# Reading a nanobody interface on an XRE-family helix-turn-helix protein

The surface covered in this exercise was a helical face and its adjoining loop, where glutamine and glutamate side chains lay among a few hydrophobic ones. It belonged to an XRE-family DNA-binding transcriptional regulator from Cytophagales, and the binder was a 125-residue nanobody. Every structure and binding outcome described here was computed, and none was measured.

Target sequence: MLTIGMKIKKLRELRNFTQEYMAKKLNMSTNGYGKIEREETDISYSRMQQIAEVLEVSISEIINFDDKMVFSNKFNHETSLIKDYERAFYEQEIQHLKQENHYLKEIIEIFKKKFS

Starting nanobody: QVQLQESGGGLVQPGGSLRLSCAASGLTSSIYAMGWFRQAPGKEREFVAMIKWAIGDTDYADSVKGRFTISRDNGKNTVYLQMDSLKPEDTAVYYCAARFSGGRGYSDPGKYDSWGQGTQVTVSS

Residues were numbered sequentially along each chain, without an antibody numbering scheme. Mutations were always in the binder, and each design was compared with the parent sequence, the best one up to that point.

Initially, the binder's CDR1 loop met target Gln49. CDR2 covered target Gln49, Gln50, Glu53 and Val54 and formed salt bridges to Lys25 and Glu56, while CDR3 lay along the target loop at Glu56 and Val57.

## 1. Positions 30, 103 and 110

Serine 30 to methionine, glycine 103 to isoleucine and glycine 110 to threonine were evaluated together, and the prediction was strongly unfavorable. In the parent, Ser30 (CDR1) grazed target Tyr45 and Gln49, Gly103 (CDR3) made a backbone-to-backbone hydrogen bond with target Val57, and Gly110 (CDR3) had no steady partner. No reliable complex emerged, perhaps because a branched side chain hindered that close backbone approach.

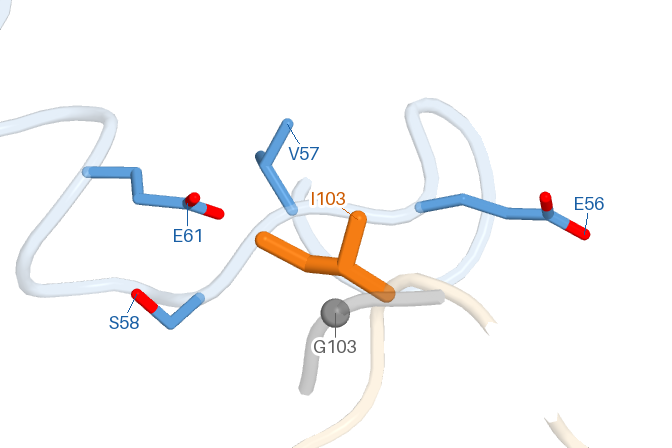
Glycine 103 to isoleucine near target Glu56, Val57 and Ser58, with the old residue gray, the new orange and the target blue. The close-ups each come from a single predicted structure, whose polar contacts are dashed; the text goes by what most predictions agree on, which may be fewer bonds.

## 2. Positions 55 and 103

Introducing isoleucine 55 to tyrosine and glycine 103 to arginine sharply lowered the predicted affinity. Ile55 (CDR2) had rested against target Gln50, Glu53 and Val54, its backbone hydrogen-bonded to Glu53. Both replacements added bulk at close contacts, and either could explain why the binder could no longer be placed with confidence.

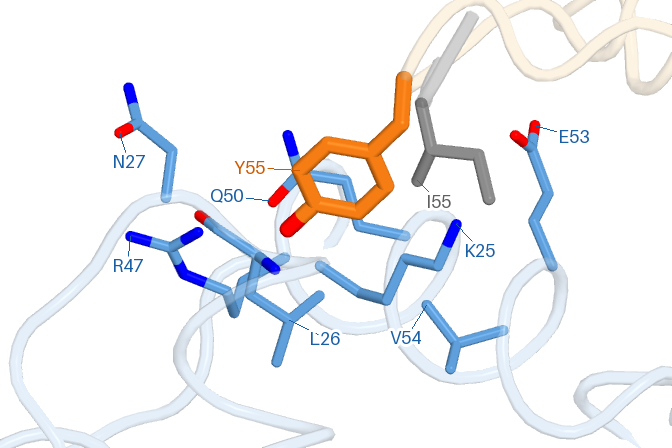
Isoleucine 55 to tyrosine, overlaid on the parent pose near target Gln50, Glu53 and Val54.

## 3. Positions 32 and 104

The predicted outcome for tyrosine 32 to phenylalanine and arginine 104 to serine was a gain over the parent. The pose shifted, and Phe32 (CDR1) kept tyrosine's contact with target Gln49 while also reaching Ile59. Ser104 (CDR3) only brushed target Glu56, where arginine had packed, along with His77 and Glu78. A ring without its hydroxyl plausibly suited hydrophobic Ile59, though neither mutation was tested alone. This design became the parent sequence.

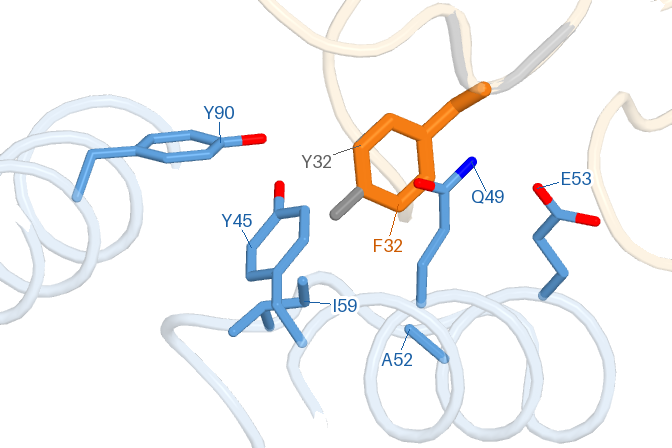
Tyrosine 32 to phenylalanine in the new pose, near target Gln49, Ala52 and Ile59.

## 4. Positions 30 and 100

With serine 30 to glutamate and phenylalanine 100 to leucine, the binder was predicted to bind far more weakly than the parent. Ser30 had been peripheral and Phe100 (CDR3) had no steady target contact, so the contacts did not explain the absence of a dependable pose.

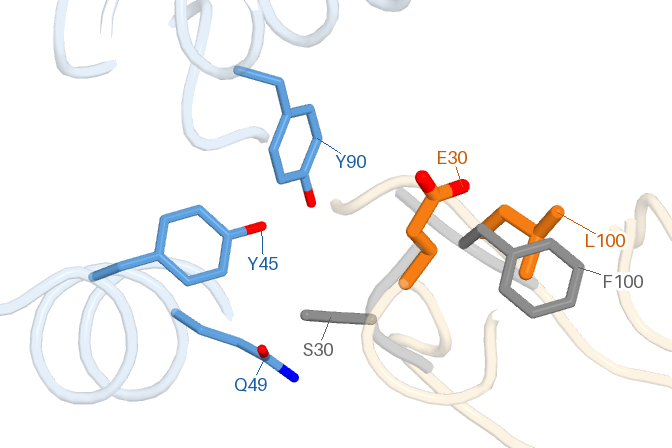
Serine 30 to glutamate and phenylalanine 100 to leucine, overlaid near target Tyr45, Gln49 and Tyr90.

## 5. Positions 32, 102 and 103

Phenylalanine 32 to valine, glycine 102 to alanine and glycine 103 to glutamate left a much weaker predicted binder, with no settled pose. Valine removed the ring beside target Ile59. CDR3 also lost two flexible glycines along target Val57 and Ser58, and gained a negative charge that nearby target Glu56 may have repelled.

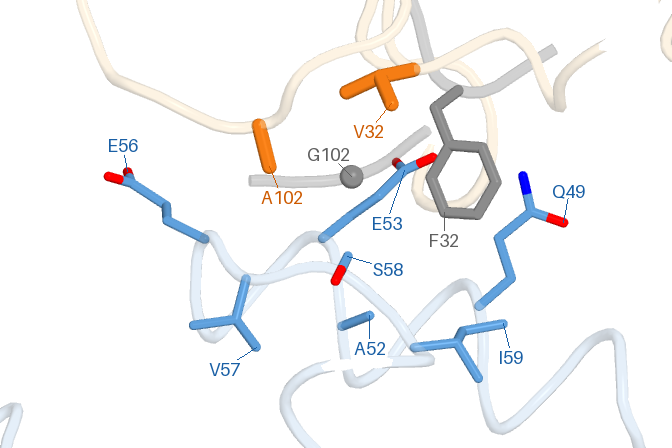
Phenylalanine 32 to valine and glycine 102 to alanine, near target Gln49, Val57, Ser58 and Ile59.

## 6. Positions 100 and 103

Bearing phenylalanine 100 to arginine and glycine 103 to serine, the binder was expected to bind much less strongly. No trustworthy complex formed. Even a small side chain might have disturbed the backbone bond to target Val57, but replacing Phe100 could equally have reshaped CDR3.

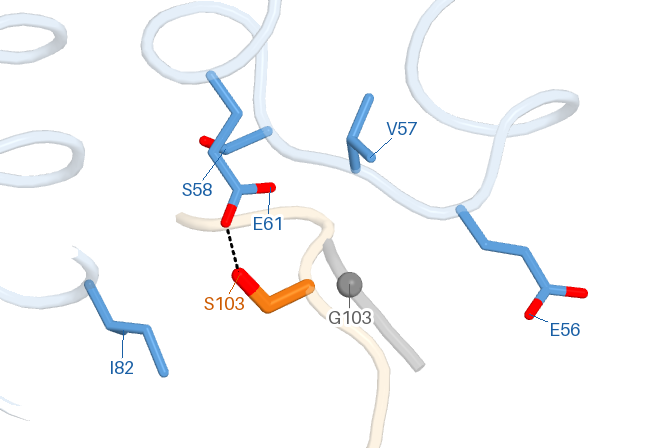
Glycine 103 to serine, near target Glu56, Val57 and Ser58.

## 7. Positions 53, 100 and 106

Tryptophan 53 to histidine, phenylalanine 100 to serine and tyrosine 106 to lysine were assessed, and the computed verdict was very unfavorable. Trp53 (CDR2) had skimmed target Gln49 and Glu53, and Tyr106 (CDR3) had leaned on target Glu56. The pose became uncertain despite lysine's complementary charge, possibly because these large aromatic residues had supported the loops.

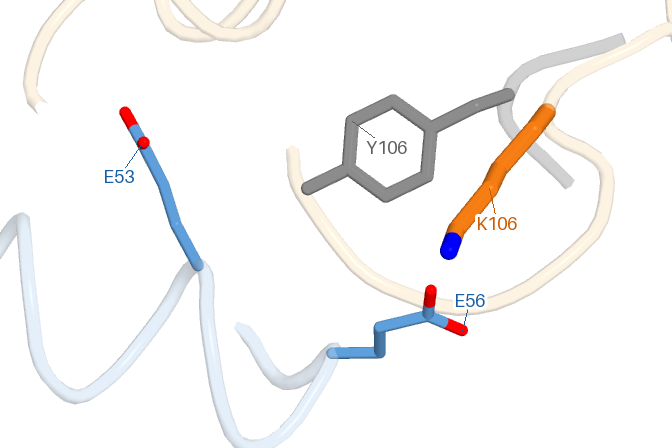
Tyrosine 106 to lysine, overlaid near target Glu53 and Glu56.

## 8. Positions 32, 54 and 57

Introducing phenylalanine 32 to leucine, alanine 54 to serine and aspartate 57 to isoleucine greatly reduced the modelled affinity. Ala54 (CDR2) had nestled against target Gln49 and Gln50, with a backbone hydrogen bond to Glu53. Isoleucine could not reproduce the salt bridge from Asp57 (CDR2) to target Lys25. With the ring at 32 also gone, the unresolved pose had several possible causes.

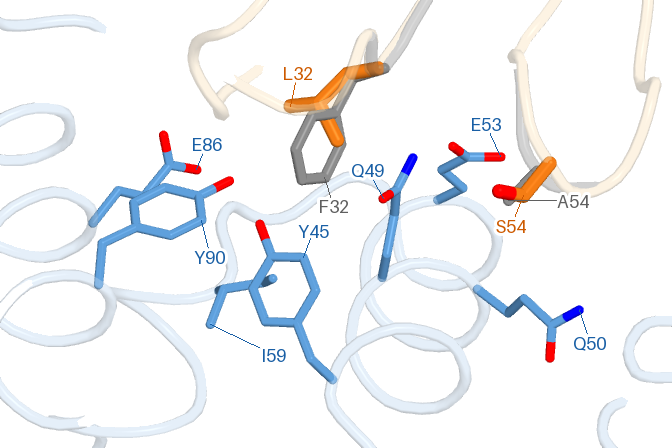
Alanine 54 to serine and phenylalanine 32 to leucine, overlaid near target Gln49, Gln50, Glu53 and Ile59.

## 9. Positions 54 and 55

For alanine 54 to histidine and isoleucine 55 to asparagine, the predicted outcome was a heavy loss. Both original residues had laid nonpolar side chains on the target helix while their backbones bonded to Glu53. Polar replacements probably suited that snug contact poorly, and no convincing pose remained.

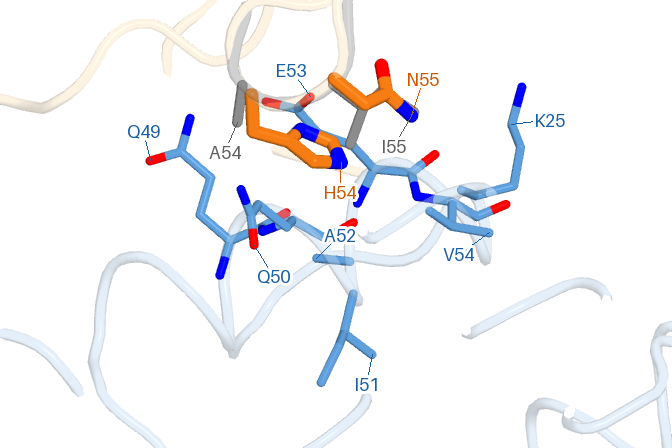
Alanine 54 to histidine and isoleucine 55 to asparagine, overlaid near target Gln50, Glu53 and Val54.

## 10. Positions 52, 55 and 113

The design with lysine 52 to alanine, isoleucine 55 to histidine and aspartate 113 to tryptophan was computed to bind far more weakly. Lys52 (CDR2) had formed a salt bridge with target Glu56 and a hydrogen bond to the Glu53 backbone, while Asp113 (CDR3) had paired with target Lys83. Removing both charges alongside Ile55 plausibly explained the lack of a defined complex.

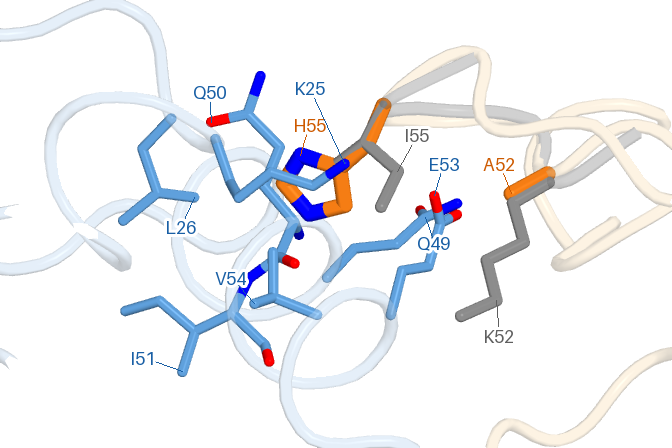
Isoleucine 55 to histidine and lysine 52 to alanine, overlaid near target Gln50, Glu53 and Val54.

## 11. Positions 32 and 113

Phenylalanine 32 to serine with aspartate 113 to tryptophan left the binder much weaker in prediction, without a reliable pose. Serine was probably too short to span target Gln49 and Ile59, and tryptophan offered no charge for target Lys83.

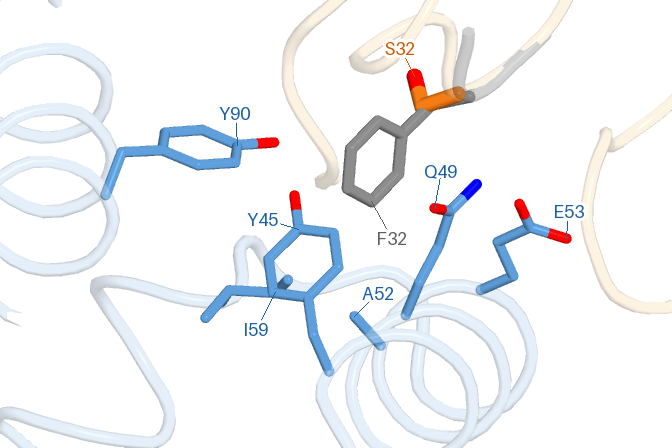
Phenylalanine 32 to serine, overlaid near target Gln49 and Ile59.

## 12. Positions 55, 103 and 104

Carrying isoleucine 55 to tyrosine, glycine 103 to lysine and serine 104 to asparagine, the binder was predicted to hold the target far less strongly. Its placement was again uncertain. Ser104 had made only glancing contacts, so suspicion fell on the added bulk beside target Val54 and Val57, as in design 2.

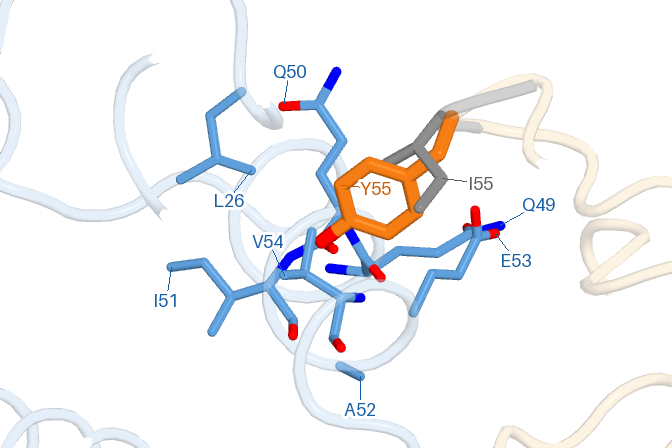
Isoleucine 55 to tyrosine, overlaid near target Gln50, Glu53 and Val54.

## 13. Positions 32 and 111

Phenylalanine 32 to tyrosine and lysine 111 to glutamate were evaluated, and the predicted effect was about neutral. In a shifted pose, Tyr32 contacted target Gln49 and Ser58 and hydrogen-bonded to the Ile59 backbone, while position 111 (CDR3) lost its salt bridge to target Glu78.

Binder Gly103 switched its backbone partner from Val57 to Glu56, and Ser30 and Gly102 gained hydrogen bonds to target Tyr45 and Ser58. Binder Lys52 and Tyr106 stopped packing against Glu56. These changes apparently balanced, and the parent sequence was retained.

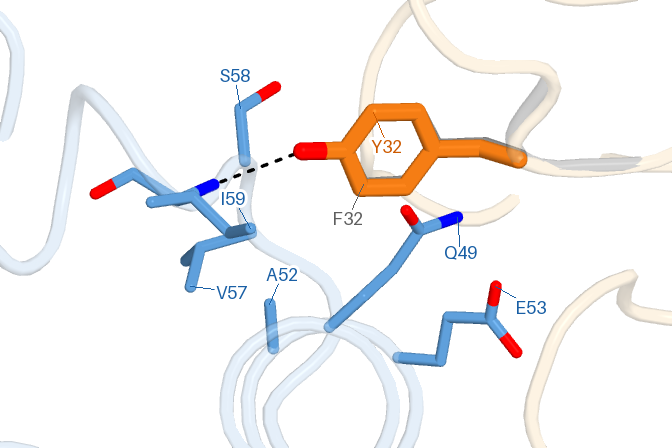
Phenylalanine 32 to tyrosine in the new pose, near target Gln49, Ser58 and Ile59.

## 14. Positions 53 and 103

Introducing tryptophan 53 to arginine and glycine 103 to glutamate cut the expected affinity steeply, leaving no credible pose. Trp53's light contacts explained little, whereas Glu103 may have brought both crowding and like charge to the target loop at Glu56.

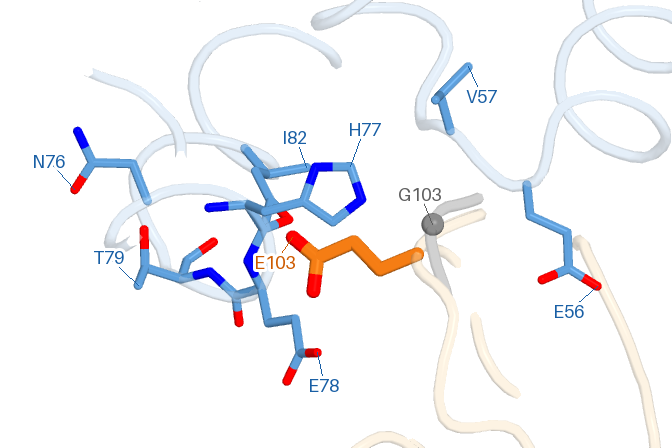
Glycine 103 to glutamate, overlaid near target Glu56, Val57 and Glu78.

## 15. Positions 32, 55 and 57

The computed outcome for phenylalanine 32 to methionine, isoleucine 55 to glutamine and aspartate 57 to glutamine was a large loss. No stable placement was found. Flexible, uncharged chains had replaced the ring at target Ile59, the branched group at Val54 and the charge at Lys25, and any of these could have mattered.

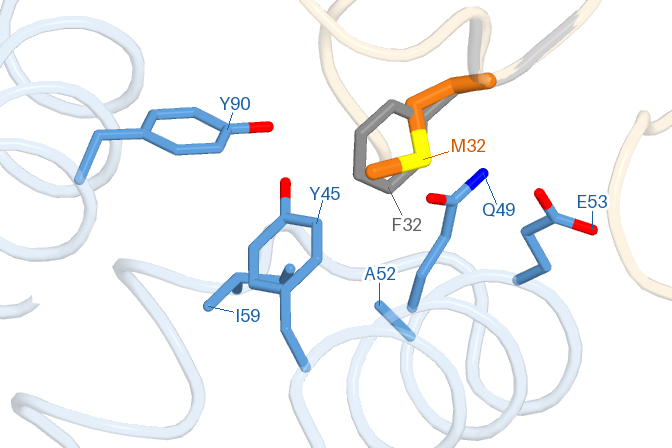
Phenylalanine 32 to methionine, overlaid near target Gln49 and Ile59.

## 16. Positions 54, 104 and 105

With alanine 54 to leucine, serine 104 to arginine and glycine 105 to arginine, the binder was predicted to bind more strongly than the parent. Leu54 kept alanine's contacts and extended its packing to target Ser46 and Glu53. Arg104 hydrogen-bonded to the target's Glu56 backbone, lay against Glu56, Ile82 and Glu86, and formed salt bridges with Glu61 and Glu86. Position 105 (CDR3), previously without a steady partner, also paired with Glu86.

Broader packing and charge complementarity probably both helped. The starting Arg104 had only packed against Glu56, so its contribution seemed to depend on context. This design became the parent sequence.

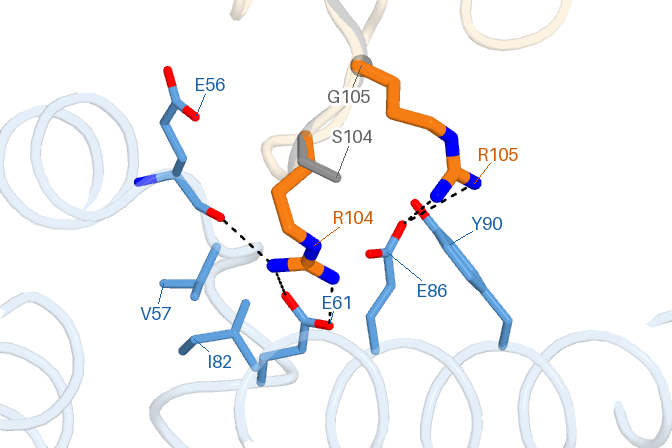
Serine 104 to arginine and glycine 105 to arginine in the new pose, near target Glu56, Glu61, Ile82 and Glu86.

## 17. Positions 32, 54 and 103

Phenylalanine 32 to serine, leucine 54 to isoleucine and glycine 103 to asparagine left a far weaker predicted binder. Ser32 merely grazed target Glu53, Ile54 retained only its Glu53 contacts, and binder Ile31 lost its hydrogen bond to Gln49. Asn103 still bonded to the target's Val57 backbone and binder Asp57 gained packing against Lys25, so the weakened grip around Gln49 seemed the likelier cause.

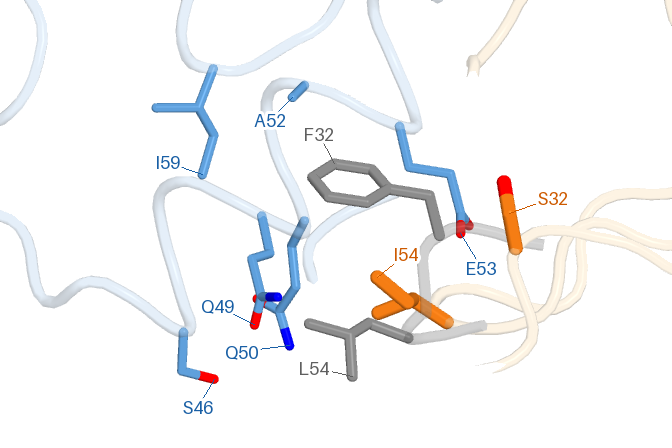
Leucine 54 to isoleucine and phenylalanine 32 to serine, near target Ser46, Gln49, Glu53 and Ile59.

## What the target wanted from a binder

Design 16 was the best overall, with a confidently modelled interface and far better predicted binding than the start. Its net changes were Phe32, Leu54 and Arg105, since Arg104 had been restored.

Final nanobody: QVQLQESGGGLVQPGGSLRLSCAASGLTSSIFAMGWFRQAPGKEREFVAMIKWLIGDTDYADSVKGRFTISRDNGKNTVYLQMDSLKPEDTAVYYCAARFSGGRRYSDPGKYDSWGQGTQVTVSS

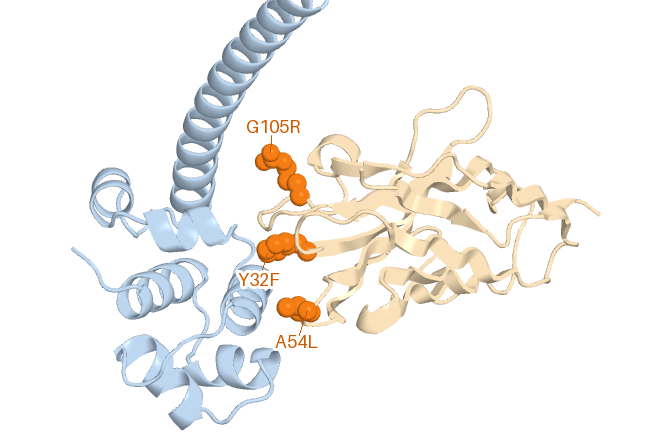
The final complex, with the target pale blue, the binder pale orange and side chains differing from the start as orange spheres.

Mutations always came in groups, so individual preferences remained inferences. On the target helix, the predictions favored an aromatic residue at binder position 32 beside Gln49, with Ile31's backbone bonded there too. They also favored nonpolar Leu54 and Ile55, whose backbones held target Glu53.

Charges were best matched to their neighbors: binder Lys52 to target Glu56, Asp57 to Lys25, Arg104 to Glu61 and Glu86, and Arg105 to Glu86. Along the target loop, the predictions favored binder Tyr106 against Glu56 and glycine at 103 for backbone pairing with Val57.

They argued against removing the ring at 32, making 54 or 55 polar, adding a side chain at 103, or stripping the CDR2 salt bridges. Every design that replaced Phe100 or Trp53 also fared badly, so the predictions favored keeping both despite their scant contact with the target.